Changing a nanobody against a bacterial thioesterase

The target is a bacterial thioesterase: MGPTVVEEGEFAGWMMWPQDPFEHAAGPFYFRKDEQGPVCAFRAEERHMNGLGSLHGGCFMSFADFALFGIATDELHGSEEGGAAVTVAFNAEFLAGAKPGDWIEARGEVLKAGRSILFVRGIITANGTPCLNFSGTLKRVRR

The starting nanobody, numbered sequentially rather than by an antibody scheme, is: QVQLVESGGGLVQPGRSLRLSCAASGYTSIIALMAWYRQAPGKQRELVASIFIGMKPKYADSVKGRFTISRDNGKNTVYLQMNSLKPEDTAVYYCNVGSGQYWGQGTQVTVSS

Predicted starting complex, target first:
Amino acid sequence: MGPTVVEEGEFAGWMMWPQDPFEHAAGPFYFRKDEQGPVCAFRAEERHMNGLGSLHGGCFMSFADFALFGIATDELHGSEEGGAAVTVAFNAEFLAGAKPGDWIEARGEVLKAGRSILFVRGIITANGTPCLNFSGTLKRVRR
Amino acid sequence: QVQLVESGGGLVQPGRSLRLSCAASGYTSIIALMAWYRQAPGKQRELVASIFIGMKPKYADSVKGRFTISRDNGKNTVYLQMNSLKPEDTAVYYCNVGSGQYWGQGTQVTVSS
């Protein structure tokens, strides 16, 4: 089942993947394209915080993993039917924290898209300020 | 409060160059996404170029090879070098940061014989 368009609320018009229970628990996280390309986002809430009141490092990493696929959406969903991918490498550097109410956004680029392997990088921002530098390697798999 | 001040616009003949600057103030950290948009009379505002920190710049097809976006992170300043200007480049050019959150007031670029 592919992504669905959100119908109500702040993210009306954005897309999400309804078949990913972990992503829904950690996020939910949203994706769309704008004039500057693929963009992933969510609004930070209290439930995303660690014990010190800042966005949990695991939430950052879960969102970055989601964003690898969002950033690479065109390369993953070209003309190839039934294609899927998994993350086989992930790296991140934590640059700054985020707080409840912050607009959390990820953008990036595909460095290389081969037959089986994609190399992707990005940065997560909170209200425009860099918070996480990340990269990942995606491997296409058969469904 | 964030303020954006554009400069460098003007009237030039076709084939000439201009360099636009936009200084952002009111930020205490590096701005991740900085962009230039333009709006010609009777047309919708369109993206010209954007630069996301650490990433390769993006350009509208109509300006690729002629325009270069760059940034000075220490000054939170973004530049647009516009070479080989054409009459169709005539527009008000706007600086944008924060994924559309902050806009400058614009600077006019007119390319005419």

Every structure and every shift in binding described here comes from a computer model's assessment of predicted interfaces, not from measurement.

1. Q: In the nanobody, CDR1's Ile30 only grazes the target's Gly128, Thr129 and Pro130, while CDR2's Ser50 rests against the target's Gln36. What happens if we change Ile30 to Leu and Ser50 to Tyr?

A: Predicted binding is reduced, and the starting design remains our reference. The model finds no convincing placement for the variant. A tyrosine ring may be too large beside Gln36, but we cannot separate the two changes.

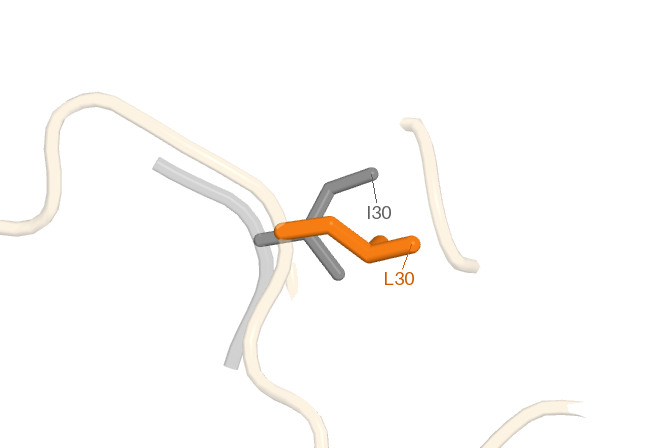
Ile30 to Leu, with no target residue near enough to draw; in the close-ups, old side chains are gray, new ones orange and target residues blue. In every panel, a dashed line is a polar contact in that particular model; a bond that most other predictions lack is treated as absent in the text.

2. Q: CDR1's Leu33 lies against the target's Gln36 and Arg107, and Ser50 also meets Gln36. How does Leu33 to Ala, with Ser50 to Thr, fare?

A: Predicted affinity rises, and this becomes the reference. Thr50 keeps the Gln36 contact, while Ala33 merely brushes the target's Gly128. The nanobody's Tyr27 gains a hydrogen bond to the target's Asn127 backbone, and Gly98's backbone gains one to the target's Trp103. Ser29 loses its bond to the target's Thr129, and Met55 leaves the target's Arg121 and Gly122. Trimming the leucine may let the loops settle differently, though either change could be responsible.

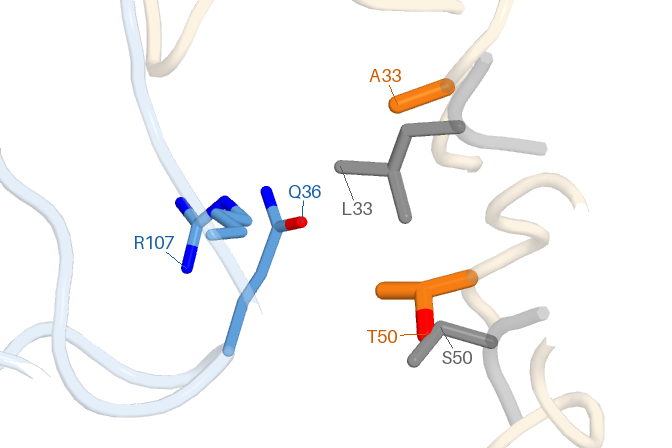
Leu33 to Ala and Ser50 to Thr, near the target's Gln36 and Arg107.

3. Q: CDR2's Phe52 sits against the target's Arg107 and Ile123. CDR3's Ser99 hydrogen-bonds to the target's Arg32 and Glu105 through its backbone, and to Glu105 and Arg107 through its side chain. What about Phe52 to Asn with Ser99 to Tyr?

A: The pair is predicted to be very harmful, so the reference stays. No reliable pose emerges. Asparagine lacks the broad nonpolar face of phenylalanine, and tyrosine holds its hydroxyl much farther out than serine, so either could upset the fit.

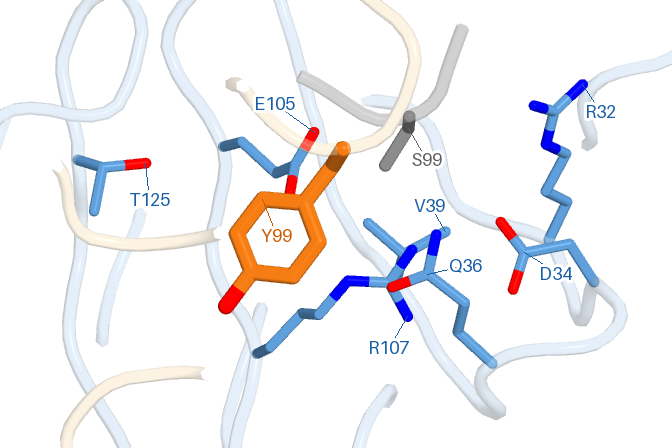
Ser99 to Tyr, laid onto the earlier design's pose, among the target's Arg32, Glu105 and Arg107.

4. Q: Suppose we keep Phe52 and change only Ser99 to Tyr, at the site bonded to the target's Arg32, Glu105 and Arg107. What then?

A: Predicted affinity again falls steeply, and the change is dropped. This substitution alone is enough to leave the pose uncertain. Serine probably fits closely among these charged residues, where a ring finds little room.

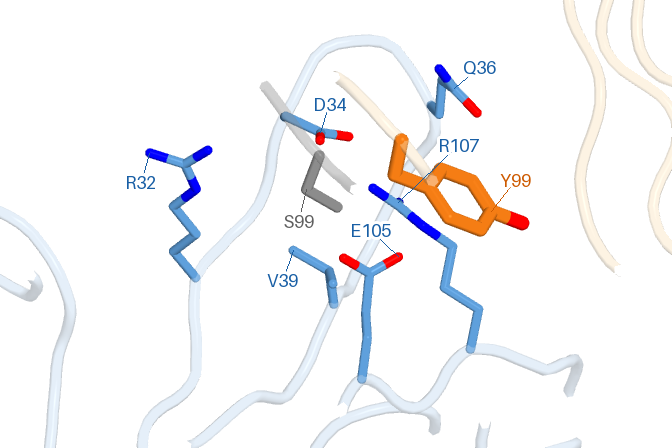
Ser99 to Tyr, beside the target's Arg32, Glu105 and Arg107.

5. Q: CDR1's Tyr27 bonds to the target's Asn127 backbone and lies along Asn127 and Gly128, while Ser99 holds its polar contacts. What follows from Tyr27 to Trp and Ser99 to Pro?

A: They are expected to hurt, and we keep the reference. The model cannot place the variant with confidence. Both changes remove a hydroxyl, and proline also lacks a backbone NH, so lost hydrogen bonds are a plausible cause at either site.

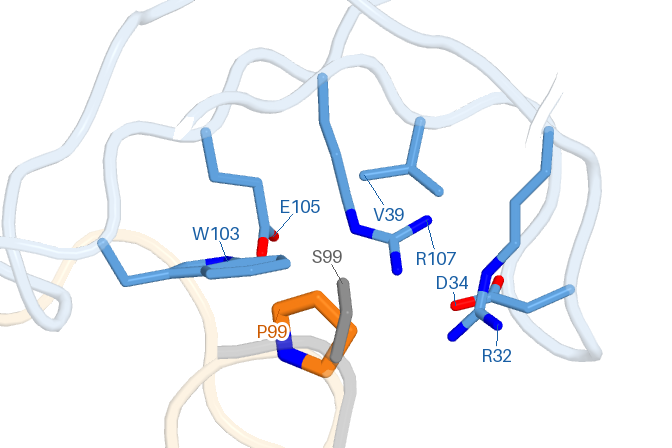
Ser99 to Pro, near the target's Arg32, Glu105 and Arg107.

6. Q: CDR1's Ile31 touches the target's Gly128, and CDR2's Met55 lies over the target's Gly108 and Glu109. How do Ile31 to Val and Met55 to Phe compare?

A: Predicted binding is improved, and both changes enter the reference. Val31 still touches Gly128. Phe55 keeps methionine's contacts and also reaches the target's Arg121 and Ile123. A flat ring plausibly covers these strands better, since glycine leaves the surface open, although the valine may contribute too.

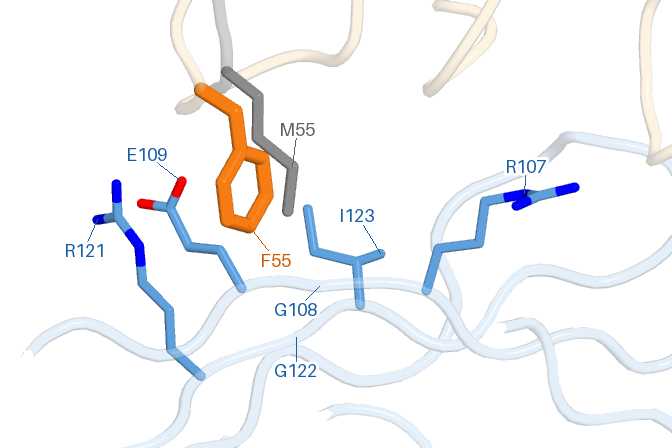
Met55 to Phe, with the target's Gly108, Glu109, Arg121 and Ile123.

7. Q: Phe52 rests on the target's Arg107 and Ile123, and Phe55 on its Gly108, Glu109, Arg121 and Ile123. What if each ring gains a hydroxyl, through Phe52 to Tyr and Phe55 to Tyr?

A: Predicted binding is greatly reduced, and neither is kept. Tyr52 retains its packing and bonds to the backbones of Arg107 and Ile123. Tyr55 loses Ile123, however, and Val31 comes away from the target's Gly128. This patch may suit purely nonpolar rings better.

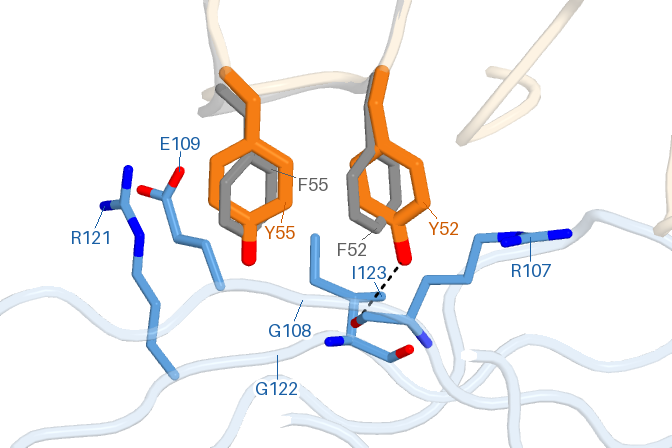
Phe52 to Tyr and Phe55 to Tyr, over the target's Arg107, Gly108, Glu109, Arg121 and Ile123.

8. Q: What does Phe52 to Tyr do by itself, on the ring that meets the target's Arg107 and Ile123?

A: Predicted affinity falls, though less than with both tyrosines, so Phe52 stays. Tyr52 makes the same backbone bonds and keeps its packing, so the contacts do not explain the loss. Perhaps taking a hydroxyl out of water costs more than its bonds repay. The comparison suggests that Tyr55 adds harm of its own.

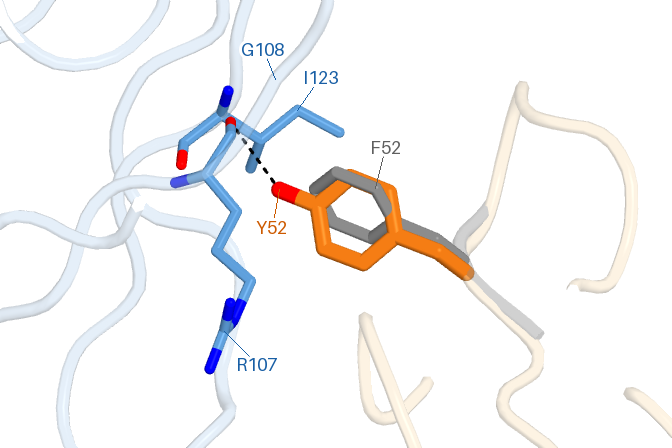
Phe52 to Tyr, beside the target's Arg107, Gly108 and Ile123.

9. Q: CDR1's Ala32 bonds backbone to backbone with the target's Gly128 and touches its Pro130. CDR3's Gly98 offers a backbone bond to the target's Trp103. What comes of Ala32 to Leu and Gly98 to Asp?

A: Together they are expected to hurt badly, and the reference stands. No dependable pose is found. Leucine could crowd a close backbone approach, while aspartate could be repelled by the target's nearby Glu105. Neither explanation is tested separately.

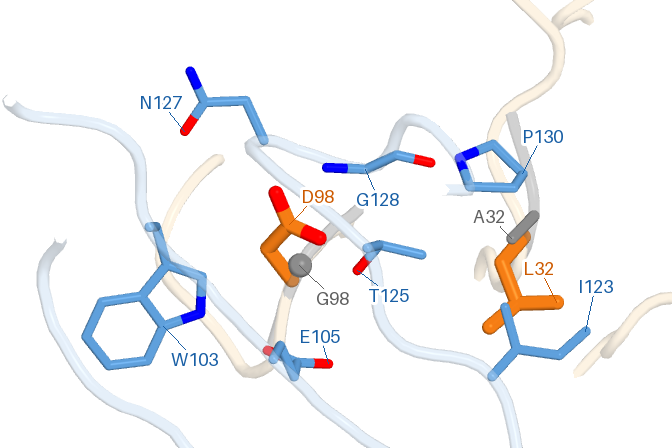
Ala32 to Leu and Gly98 to Asp, near the target's Trp103, Glu105, Gly128 and Pro130.

10. Q: CDR1's Ser29 only skims the target's Thr129 and Pro130, whereas Phe55 covers its Gly108, Glu109, Arg121 and Ile123. What is the effect of Ser29 to Leu and Phe55 to Leu?

A: Predicted binding is essentially unchanged, and we retain the reference. Leu29 packs against Thr129, while Leu55 keeps only Gly108 and Glu109. The nanobody's Val2, Ile30 and Phe52 gain contacts with the target's Asn127, Thr129 and Thr125, respectively. Meanwhile, Tyr27 and framework Tyr37 lose their hydrogen bonds to the target, and Val31 loses its contact. Gains and losses seem to cancel.

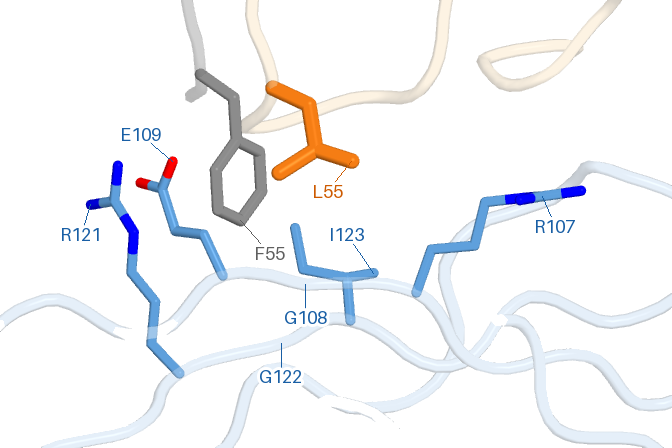
Phe55 to Leu, over the target's Gly108, Glu109, Arg121 and Ile123.

11. Q: CDR2's Lys58 makes only glancing contact with the target's Gln36. What if Lys58 to Leu accompanies Phe55 to Leu, on that same patch around the target's Gly108?

A: Predicted affinity drops sharply, and the variant is set aside without a trustworthy pose. Leu55 is tolerated in the previous variant, which casts suspicion on Leu58; lysine's charge may suit the neighborhood of the target's Glu35. But Leu29 may have been compensating there, so the blame is uncertain.

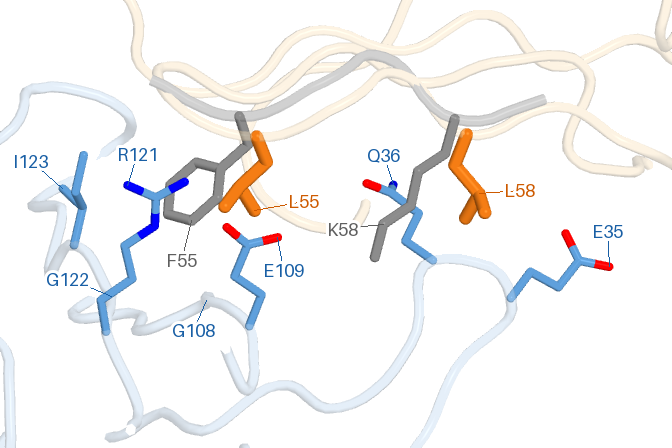
Phe55 to Leu and Lys58 to Leu, with the target's Glu35, Gln36, Gly108 and Glu109.

12. Q: Phe52 spans the target's Arg107 and Ile123. What does a larger ring do here, if we change Phe52 to Trp?

A: It is predicted to be harmful, so phenylalanine remains. Trp52 keeps Arg107 and both touches and hydrogen-bonds to the target's Gln36, but gives up Ile123. Framework Leu47 also loses its backbone bond to the target's Glu35. As with tyrosine, a new hydrogen bond brings no predicted gain, and the site appears to fit phenylalanine better.

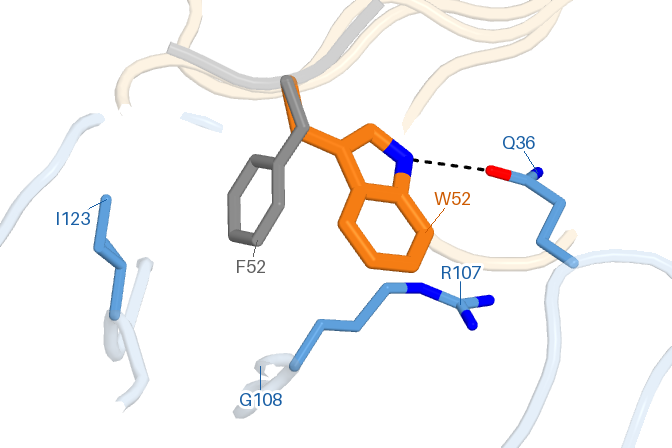
Phe52 to Trp, among the target's Gln36, Arg107 and Ile123.

13. Q: Gly98 bonds to the target's Trp103 through its backbone. What happens when we add a methyl group, changing Gly98 to Ala?

A: The change is expected to help and joins the reference. Ala98 only brushes the target's Trp103, Glu105, Asn127 and Gly128. The backbone bond disappears, as does Val31's contact with Gly128, so the contacts offer no clear explanation. Alanine may steady CDR3 by limiting glycine's flexibility.

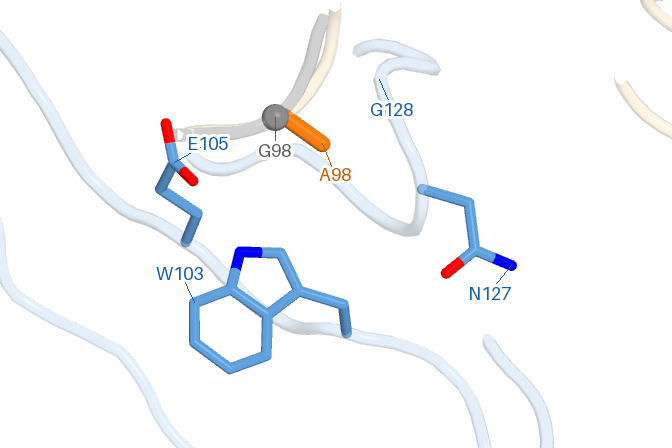
Gly98 to Ala, near the target's Trp103, Glu105, Asn127 and Gly128.

14. Q: Ser29 is just within reach of the target's Thr129 and Pro130, and Ala98 lightly meets its Trp103, Glu105, Asn127 and Gly128. What about Ser29 to Gly with Ala98 to Pro?

A: Predicted binding is strongly reduced, and the reference holds. Gly29 has no lasting contact, and Pro98 grazes only Glu105 and Gly128. Phe55 gains the target's Gly122, but the nanobody's Tyr27, Leu47 and Gln101 lose hydrogen bonds to the target's Asn127, Glu35 and Arg43, respectively. Proline may distort CDR3, or glycine may loosen CDR1.

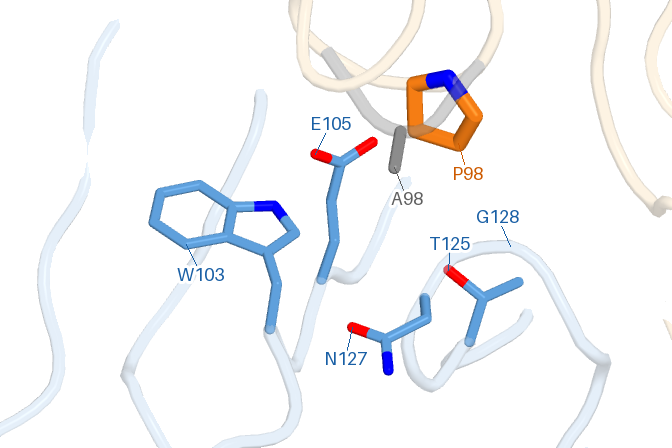
Ala98 to Pro, near the target's Trp103, Glu105, Asn127 and Gly128.

15. Q: CDR2's Gly54 bonds through its backbone to the target's Arg121, next to Phe55 on the target's Gly108, Glu109, Arg121 and Ile123. How do Gly54 to Arg and Phe55 to Val fare?

A: They are predicted to be very harmful and are not adopted. Arg54 keeps the backbone bond and adds a bond to the target's Asn133, but brings positive charge close to Arg121. Val55 touches only Glu109, although the nanobody's Ile53 now reaches Ile123. Repulsion and lost coverage are both plausible causes.

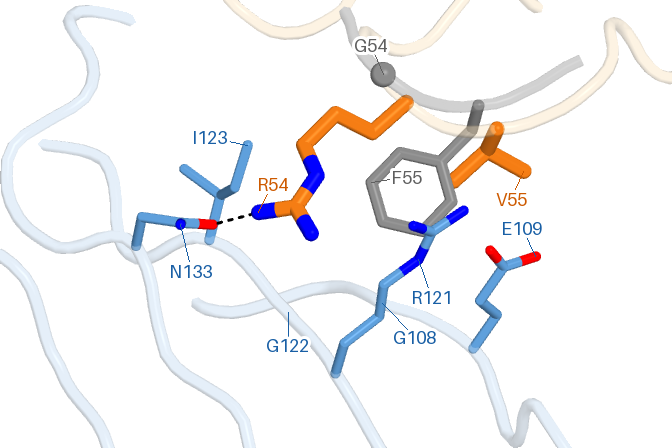
Gly54 to Arg and Phe55 to Val, with the target's Glu109, Arg121, Ile123 and Asn133.

The best design overall is variant 13, carrying Ile31 to Val, Leu33 to Ala, Ser50 to Thr, Met55 to Phe and Gly98 to Ala. Its predicted binding is greatly improved over the start, and the model is confident of its interface.

Its sequence is: QVQLVESGGGLVQPGRSLRLSCAASGYTSIVAAMAWYRQAPGKQRELVATIFIGFKPKYADSVKGRFTISRDNGKNTVYLQMNSLKPEDTAVYYCNVASGQYWGQGTQVTVSS

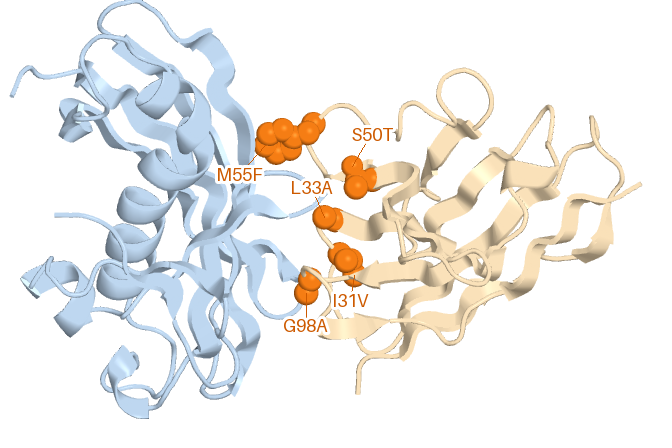
The final complex, with the target pale blue, the nanobody pale orange and side chains that differ from the start as orange spheres.

What does this target want from a binder? The predictions favor phenylalanines at nanobody positions 52 and 55, covering the target's strands at Arg107 to Glu109, Arg121 and Ile123, with Gly54's backbone bonded to Arg121. They favor a small hydroxyl side chain at 99 for the target's Glu105 and Arg107, with alanine next door at 98. Tyr27 and Ala32 hold the target's backbone at Asn127 and Gly128. Tyr37, Leu47 and Thr50 meet the target's Glu35–Gln36 loop, while Gln101 reaches the target's Arg43 and Trp103, and Tyr102 its Asn127. The compact Val31, Ala33 and Thr50 are favored too, though each arrives as part of a pair.

The predictions argue most directly against tyrosine at 99 and tyrosine or tryptophan at 52. Less certainly, since these come from paired changes, they discourage tyrosine or valine at 55, bulk at 32 or 50, proline at 98 or 99, aspartate at 98, positive charge at 54 and losing Lys58. On this surface, they tend to reward a well-fitting side chain more than an extra hydrogen bond.